Sequence changes in a minibinder designed against a flavin reductase

The target was a flavin reductase from Bacilli.

Target sequence: MNERLFRDAMGRFATGITVVSMYDDAKPIGMTVNAFMSVSLKPMLLAVSIGDHASMYHKLEIGKPFGVSMLRDSQKDLSLYFADQIDLPDHAFEFIDQSGVPVIKDALANVSCEVVDQFEAGDHIIFIGKVIDIHVNDGEPIIYYASKYRYLKEE

Starting binder sequence: VSESERYLAELYKRANSPRLSGEQRARAKRRLLANAYRVADGEQGSEDSVVLDEQFGASADDLSPEQRAAGEALLRALEANPDFRRAAR

The predicted pose of the binder on its target:
Amino acid sequence: MNERLFRDAMGRFATGITVVSMYDDAKPIGMTVNAFMSVSLKPMLLAVSIGDHASMYHKLEIGKPFGVSMLRDSQKDLSLYFADQIDLPDHAFEFIDQSGVPVIKDALANVSCEVVDQFEAGDHIIFIGKVIDIHVNDGEPIIYYASKYRYLKEE
Amino acid sequence: VSESERYLAELYKRANSPRLSGEQRARAKRRLLANAYRVADGEQGSEDSVVLDEQFGASADDLSPEQRAAGEALLRALEANPDFRRAAR
Repeated sequence: MNERLFRDAMGRFATGITVVSMYDDAKPIGMTVNAFMSVSLKPMLLAVSIGDHASMYHKLEIGKPFGVSMLRDSQKDLSLYFADQIDLPDHAFEFIDQSGVPVIKDALANVSCEVVDQFEAGDHIIFIGKVIDIHVNDGEPIIYYASKYRYLKEE
Repeated sequence: VSESERYLAELYKRANSPRLSGEQRARAKRRLLANAYRVADGEQGSEDSVVLDEQFGASADDLSPEQRAAGEALLRALEANPDFRRAAR
């Protein structure tokens, strides 16, 4: 099976972009994730898929709190930063504490979760998060489609 | 410089940044070589492939010796190209 074709097909599914975050020895850490989905309303559950190349693969576990920040149109640099592609100056962004987890100040939405289940899926783990807090802001998302950052079109 | 070459230039710049730790630099170099192979193999890359690379991992550790050689050959050719050197500065 051709990995290039698989990546091309997956890129045809346009997504928002999230940063998944947690405290690691009281220090906030994060990584860029677009493999995010809502799962359930009763109870409120979401899922994120984390690859075995990422440190969070080894640090998230059942009972661990984590945050999901849905990035806004002005936050492309954070997507690049949390994918380890660029450096950012001190104070270029701020983590804030939301119900015991770090989340990104002024993201489009910030969701606080606790891991309640996980499933090995090839070279990834799917973590199921039970939602414990939500904050939503007005604004527009940054979109990822066909390996490019995209923005919603005004009418 | 093509979109694929522009992304390689950004990866090259990252891999040669004086601010990286040794571990960060090694990771950046593995990502660079993996993407150089993809371009050498005919992938139509974008300057923003970074999200998929973070999601799926992009490392030269996953390449065969032949695939590494193809990626390295492309990088040597690009390093000789003044337009690429300017983009990667």

All structures and outcomes below were computed, and no affinity was measured.

(1) The first mutant was L11R/R14A/V51L. Binder Leu11 grazed target Gln85, Arg14 formed salt bridges with target Asp84 and Asp87, and Val51 packed against target Thr32, Asn34, Tyr144 and Tyr149. The changes were expected to weaken the complex greatly, and the starting design remained the incumbent, the best design so far. No reliable pose emerged. Lost charge pairing or crowding around position 51 could have been responsible.

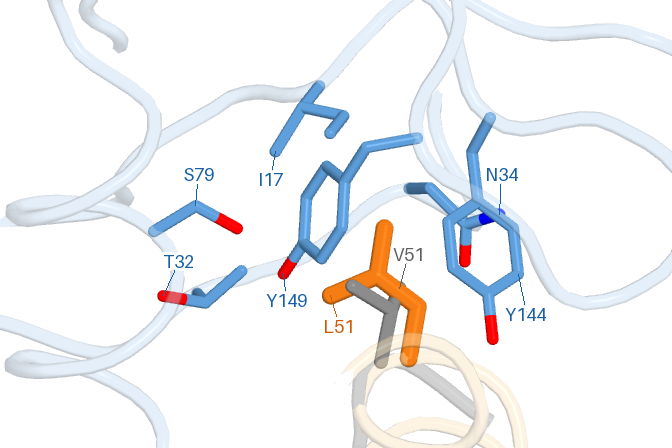
V51L, with the old side chain in gray, the new one in orange, and target residues including Thr32, Asn34, Tyr144 and Tyr149 in blue. The close-ups each come from a single predicted structure, whose polar contacts are dashed; the text goes by what most predictions agree on, which may be fewer bonds.

(2) L52K/Q55H/F56Y altered helix 3, where binder Leu52 lay against target Tyr144, Gln55 hydrogen-bonded to target His124 and the backbone of target Ser49, and Phe56 touched target Phe6. In predicted binding, the advantage went to the incumbent. Lys52 gained a hydrogen bond to target Ser147 but brought positive charge close to target Arg7, which Tyr56 also touched. His55 kept only its backbone hydrogen bond to target His124. Charge repulsion and the lost hydrogen bonds were plausible costs.

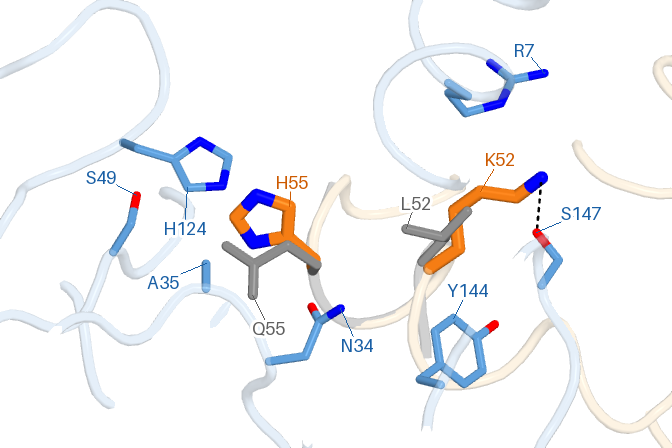
Q55H and L52K near target Arg7, Ser49, His124, Tyr144 and Ser147.

(3) L11Q/R27K/R31E replaced binder Leu11, at the edge of target Gln85, and two helix 2 arginines. Arg27 paired with target Asp84, and Arg31 hydrogen-bonded to the backbone of target Ala83. The result was a large predicted loss for binding, with no dependable pose. Glutamate cannot donate the hydrogen bond that Arg31 did and may have been repelled by target Asp84, although its effect was not isolated.

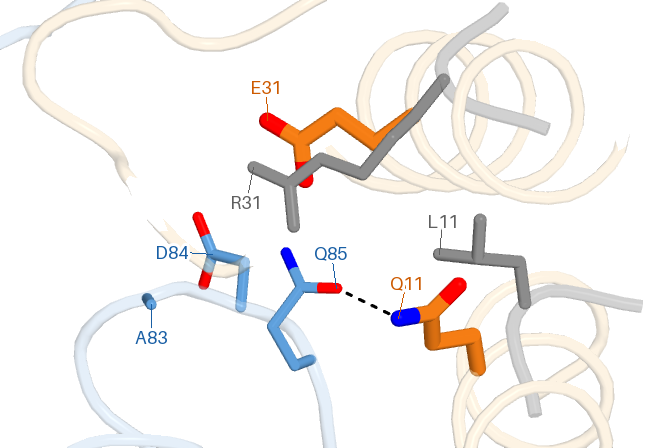
R31E and L11Q with target Ala83, Asp84 and Gln85.

(4) L11I/R27Y/S49N again changed binder Leu11 and Arg27, the neighbors of target Gln85 and Asp84, along with binder Ser49, which brushed target Arg7, Tyr144 and Ser147. Binding was predicted to be weaker than the incumbent's. The mutant could not be placed confidently. Tyrosine could not reproduce the Arg27 salt bridge, which offered one possible explanation.

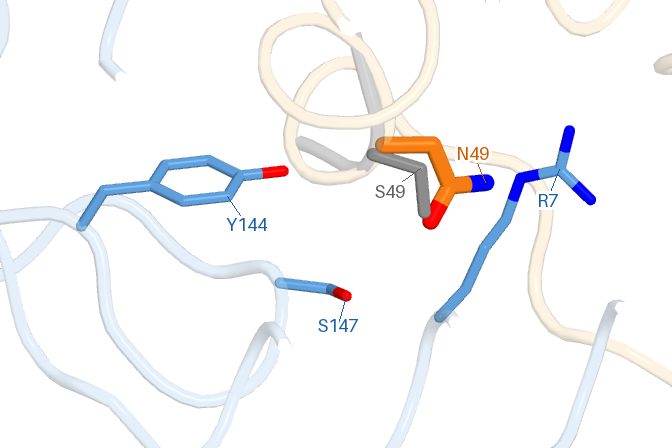
S49N beside target Arg7, Tyr144 and Ser147.

(5) In L11R/L52Y/D53N, binder Leu11 gave up its light touch on target Gln85, Leu52 had rested on target Tyr144, and Asp53 had paired with target Arg7. Predicted affinity fell sharply relative to the incumbent, and no credible pose was found. Tyrosine may have been too bulky at position 52. Every mutant that replaced Leu11 had also lost its pose, suggesting a role in the binder's own fold, though it was never changed alone.

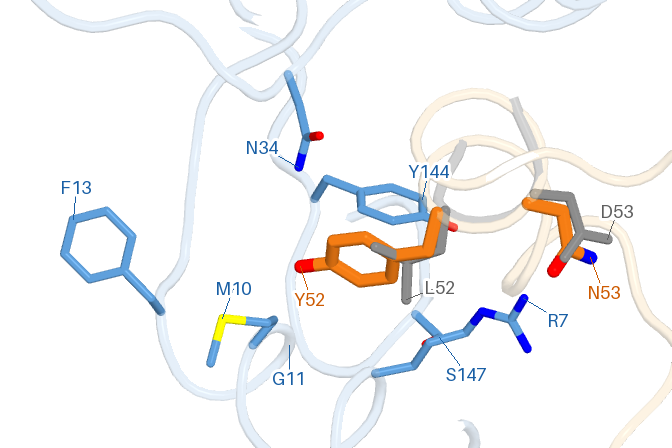
L52Y and D53N near target Arg7, Met10, Tyr144 and Ser147.

(6) V51P changed only the helix 3 valine that nestled among target Thr32, Asn34, Tyr144 and Tyr149. It was expected to weaken the complex severely. The model gave no trustworthy pose. Proline lacks the backbone NH that helices use for hydrogen bonding, so it probably distorted this segment as well as removing a well-fitted branched side chain.

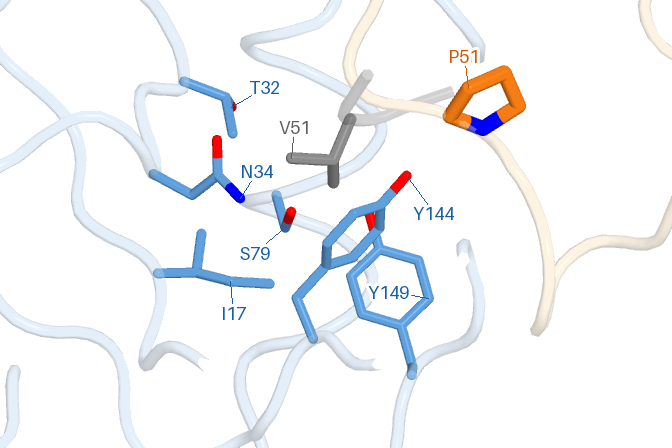
V51P among target Thr32, Asn34, Tyr144 and Tyr149.

(7) E10L replaced a helix 1 glutamate whose backbone hydrogen-bonded to target Gln85. Against the incumbent, the predicted advantage went to the mutant, which was carried forward. Leu10 kept that bond. Elsewhere, binder Asp48 gained a hydrogen bond to the backbone of target Tyr149 and Phe56 reached target Met10, while the Asp53 salt bridge and the Gln55 bond to target Ser49 disappeared. The benefit seemed indirect, perhaps from a steadier helix or less negative charge near the target's acidic loop.

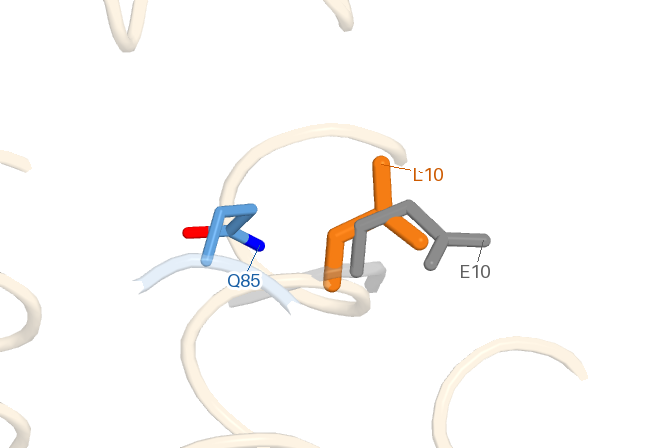
E10L next to target Gln85.

(8) V1M/G45V/L52Q changed two binder loop residues without steady target contacts, together with Leu52, which lay on target Tyr144. This was a predicted gain for binding, and the mutant became the incumbent. Gln52 still packed on target Tyr144 and hydrogen-bonded to target Ser147 and the backbone of target Arg7, without the positive charge that lysine had brought. It was a likely contributor, although Met1 and Val45, still out of contact, could have acted indirectly. Binder Ser46 and Arg31 gained hydrogen bonds to target Lys148 and Gln85, respectively.

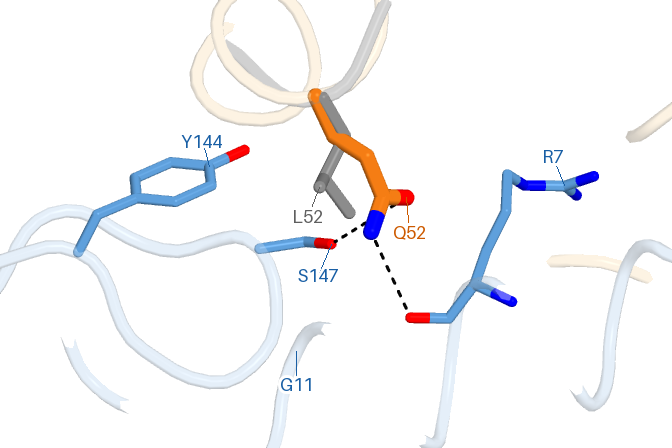
L52Q with target Arg7, Gly11, Tyr144 and Ser147.

(9) R14A/D41K/V50L replaced binder Arg14, the partner of target Asp84 and Asp87; Asp41, which skimmed target Arg4; and Val50, which packed on target Ala83 and Gln85. Binding was predicted to be much weaker than the incumbent's. Ala14 touched only target Gln85, Lys41 made no steady contact, and Leu50 shifted toward target Leu80 and Tyr149. Both mutants containing R14A had fared badly, consistent with the salt bridges mattering.

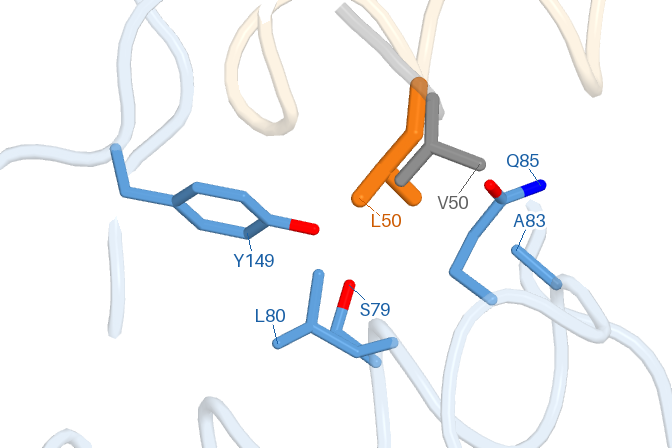
V50L near target Leu80, Ala83, Gln85 and Tyr149.

(10) In L20I/V50R/Q55E, the outgoing binder residues were Leu20, lightly touching target Asp87; Val50, on target Ala83 and Gln85; and Gln55, against target Ala35 and His124. Computed affinity dropped steeply from the incumbent's. Ile20 and Glu55 kept their predecessors' contacts, while Arg50 hydrogen-bonded to target Gln85 but left Ala83. Placing charges at two packed positions may have cost more in shedding water than the new bond repaid.

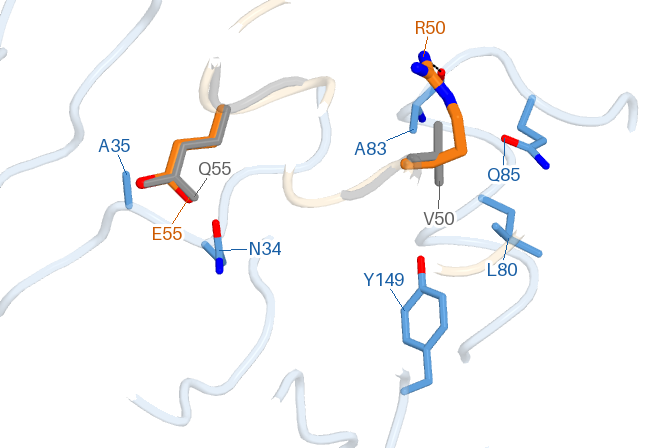
V50R and Q55E with target Asn34, Ala35, Ala83 and Gln85.

(11) R27H/V51P/Q55Y altered binder Arg27, paired with target Asp84; Val51, packed on target Asn34, Tyr144 and Tyr149; and Gln55, beside target Ala35 and His124. The complex was expected to be far weaker than the incumbent's. His27 lost the salt bridge and Pro51 lost target Asn34, while Tyr55 added packing on target Ser49 and His124. Proline was the leading suspect, having been damaging alone in the sixth mutant.

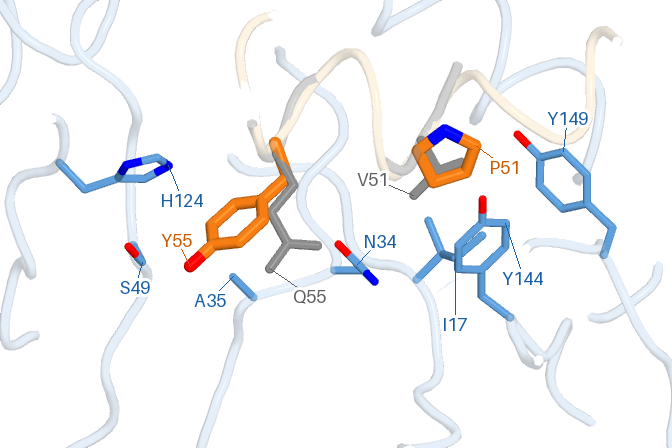
V51P and Q55Y near target Asn34, Ala35, Ser49, His124, Tyr144 and Tyr149.

(12) L20A/E47A/V50I changed binder Leu20, on the fringe of target Asp87; Glu47, against target Leu80 and Gln85; and Val50, against target Ala83 and Gln85. Predicted binding was roughly a tie, and the incumbent was retained. Ala20 lost contact, Ala47 barely reached the target, and Ile50 stayed on target Gln85. Isoleucine, branched like valine, was apparently acceptable. The hydrogen bonds from binder Arg31 to target Gln85 and from Ser46 to target Lys148 also vanished, suggesting that neither was essential.

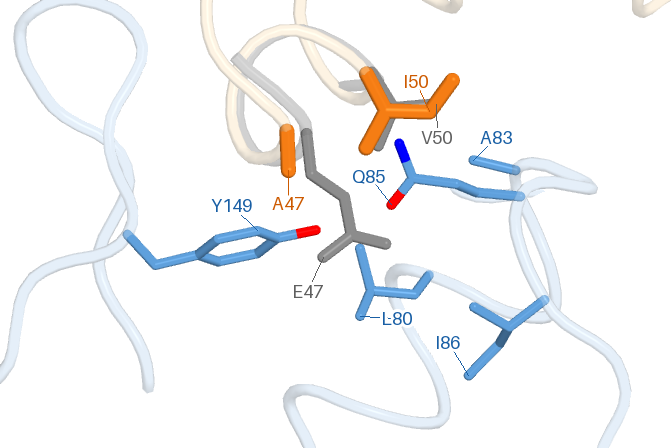
V50I and E47A with target Leu80, Ala83 and Gln85.

(13) R38I/S46A/D48P replaced binder Arg38, close to the like-charged target Arg7; Ser46, hydrogen-bonded to target Lys148; and Asp48, which paired with target Lys76 and hydrogen-bonded to target Tyr144 and Tyr149. It amounted to a heavy predicted loss for binding, with no convincing pose. Because the Ser46 bond had seemed dispensable, removal of the well-connected Asp48 was the likelier cause.

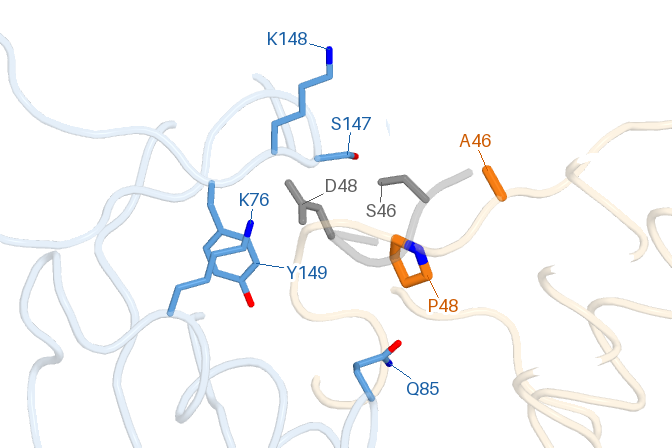
D48P and S46A beside target Lys76, Ser147, Lys148 and Tyr149.

(14) In E43Q/E47T/V50A, binder Glu43 had packed on target Arg4 and paired with Arg7, Glu47 had lain on target Leu80 and Gln85, and Val50 on target Ala83 and Gln85. Binding was predicted to fall well below the incumbent's. Gln43 kept the packing but lost the salt bridge, Thr47 made only glancing contacts, and Ala50 touched only target Gln85. Since alanine had been tolerated at position 47, the lost charge or the smaller side chain at position 50 probably mattered more.

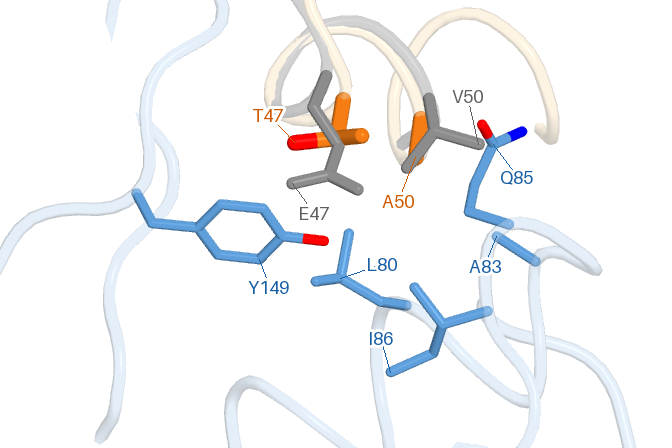
V50A and E47T near target Leu80, Ala83, Gln85 and Tyr149.

(15) D41T/S46K/E47M replaced binder Asp41, just touching target Arg4; Ser46, bonded to target Lys148; and Glu47, on target Leu80 and Gln85. Predicted affinity decreased greatly against the incumbent, and the pose was unresolved. The changes removed two acids and introduced a lysine beside target Lys148, which may have suited this basic surface poorly.

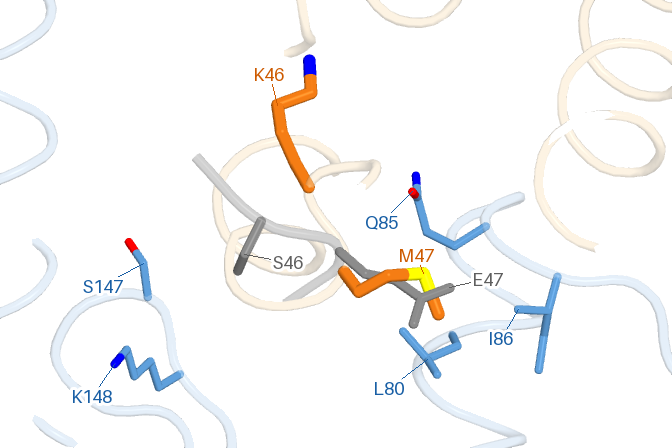
E47M and S46K with target Leu80, Gln85 and Lys148.

(16) S49M/N81S/R89Q changed binder Ser49, which grazed target Tyr144 and Ser147, and two C-terminal loop residues with no steady target contact. The changes were expected to strengthen the complex, and the mutant became the incumbent. Met49 made the same faint contacts, while binder Glu47 gained a hydrogen bond to target Gln85 and Arg38 no longer packed on target Arg7. These shifts did not clearly explain the gain; methionine's preference for helices may have helped.

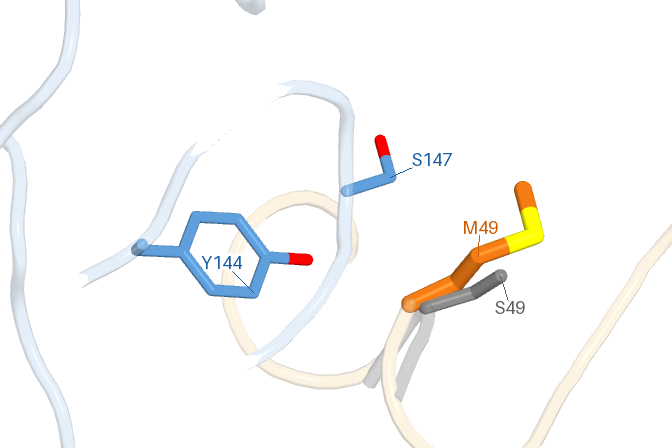
S49M beside target Tyr144 and Ser147.

The best design overall combined E10L, V1M/G45V/L52Q and S49M/N81S/R89Q. It had a confidently modelled interface and was predicted to bind far better than the starting design.

Final binder sequence: MSESERYLALLYKRANSPRLSGEQRARAKRRLLANAYRVADGEQVSEDMVVQDEQFGASADDLSPEQRAAGEALLRALEASPDFRRAAQ

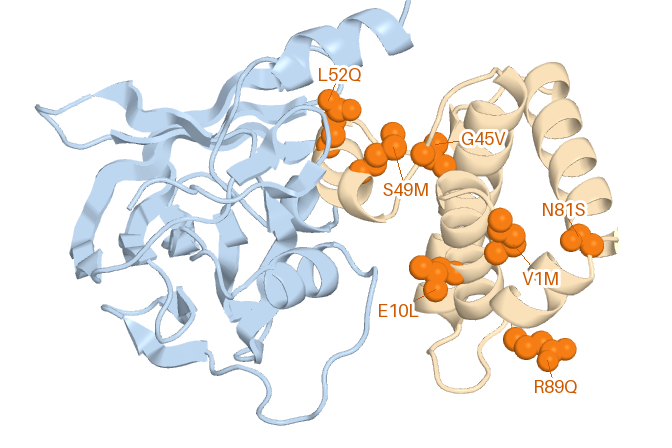
The final complex, with the target in pale blue, the binder in pale orange and side chains that differ from the start as orange spheres.

The predictions favored an intact helix 3 at the center of the interface. Its preferred side chains were an aspartate at 48 by target Lys76 and Tyr149, valine or isoleucine at 50 on target Gln85, and valine at 51 among target Thr32, Asn34, Tyr144 and Tyr149. A neutral glutamine at 52 bridged target Arg7 and Ser147, while Gln55 lay by target Ala35 and His124, and Phe56 covered target Phe6 and Met10.

Around this core they favored complementary charge, with binder Arg14, Arg27 and Arg31 facing the target's Ala83 to Asp87 segment, and binder Glu3 and Glu43 facing target Lys148 and Arg7. Leucine was favored at 10 despite contacting the target only through its backbone.

Proline at 51 was the clearest thing to avoid. On weaker evidence, from combined changes, the predictions also disfavored replacing Leu11, removing the arginines that faced the acidic loop, losing Asp48, placing charge at 50 or 55, and putting lysine next to target Arg7 or Lys148.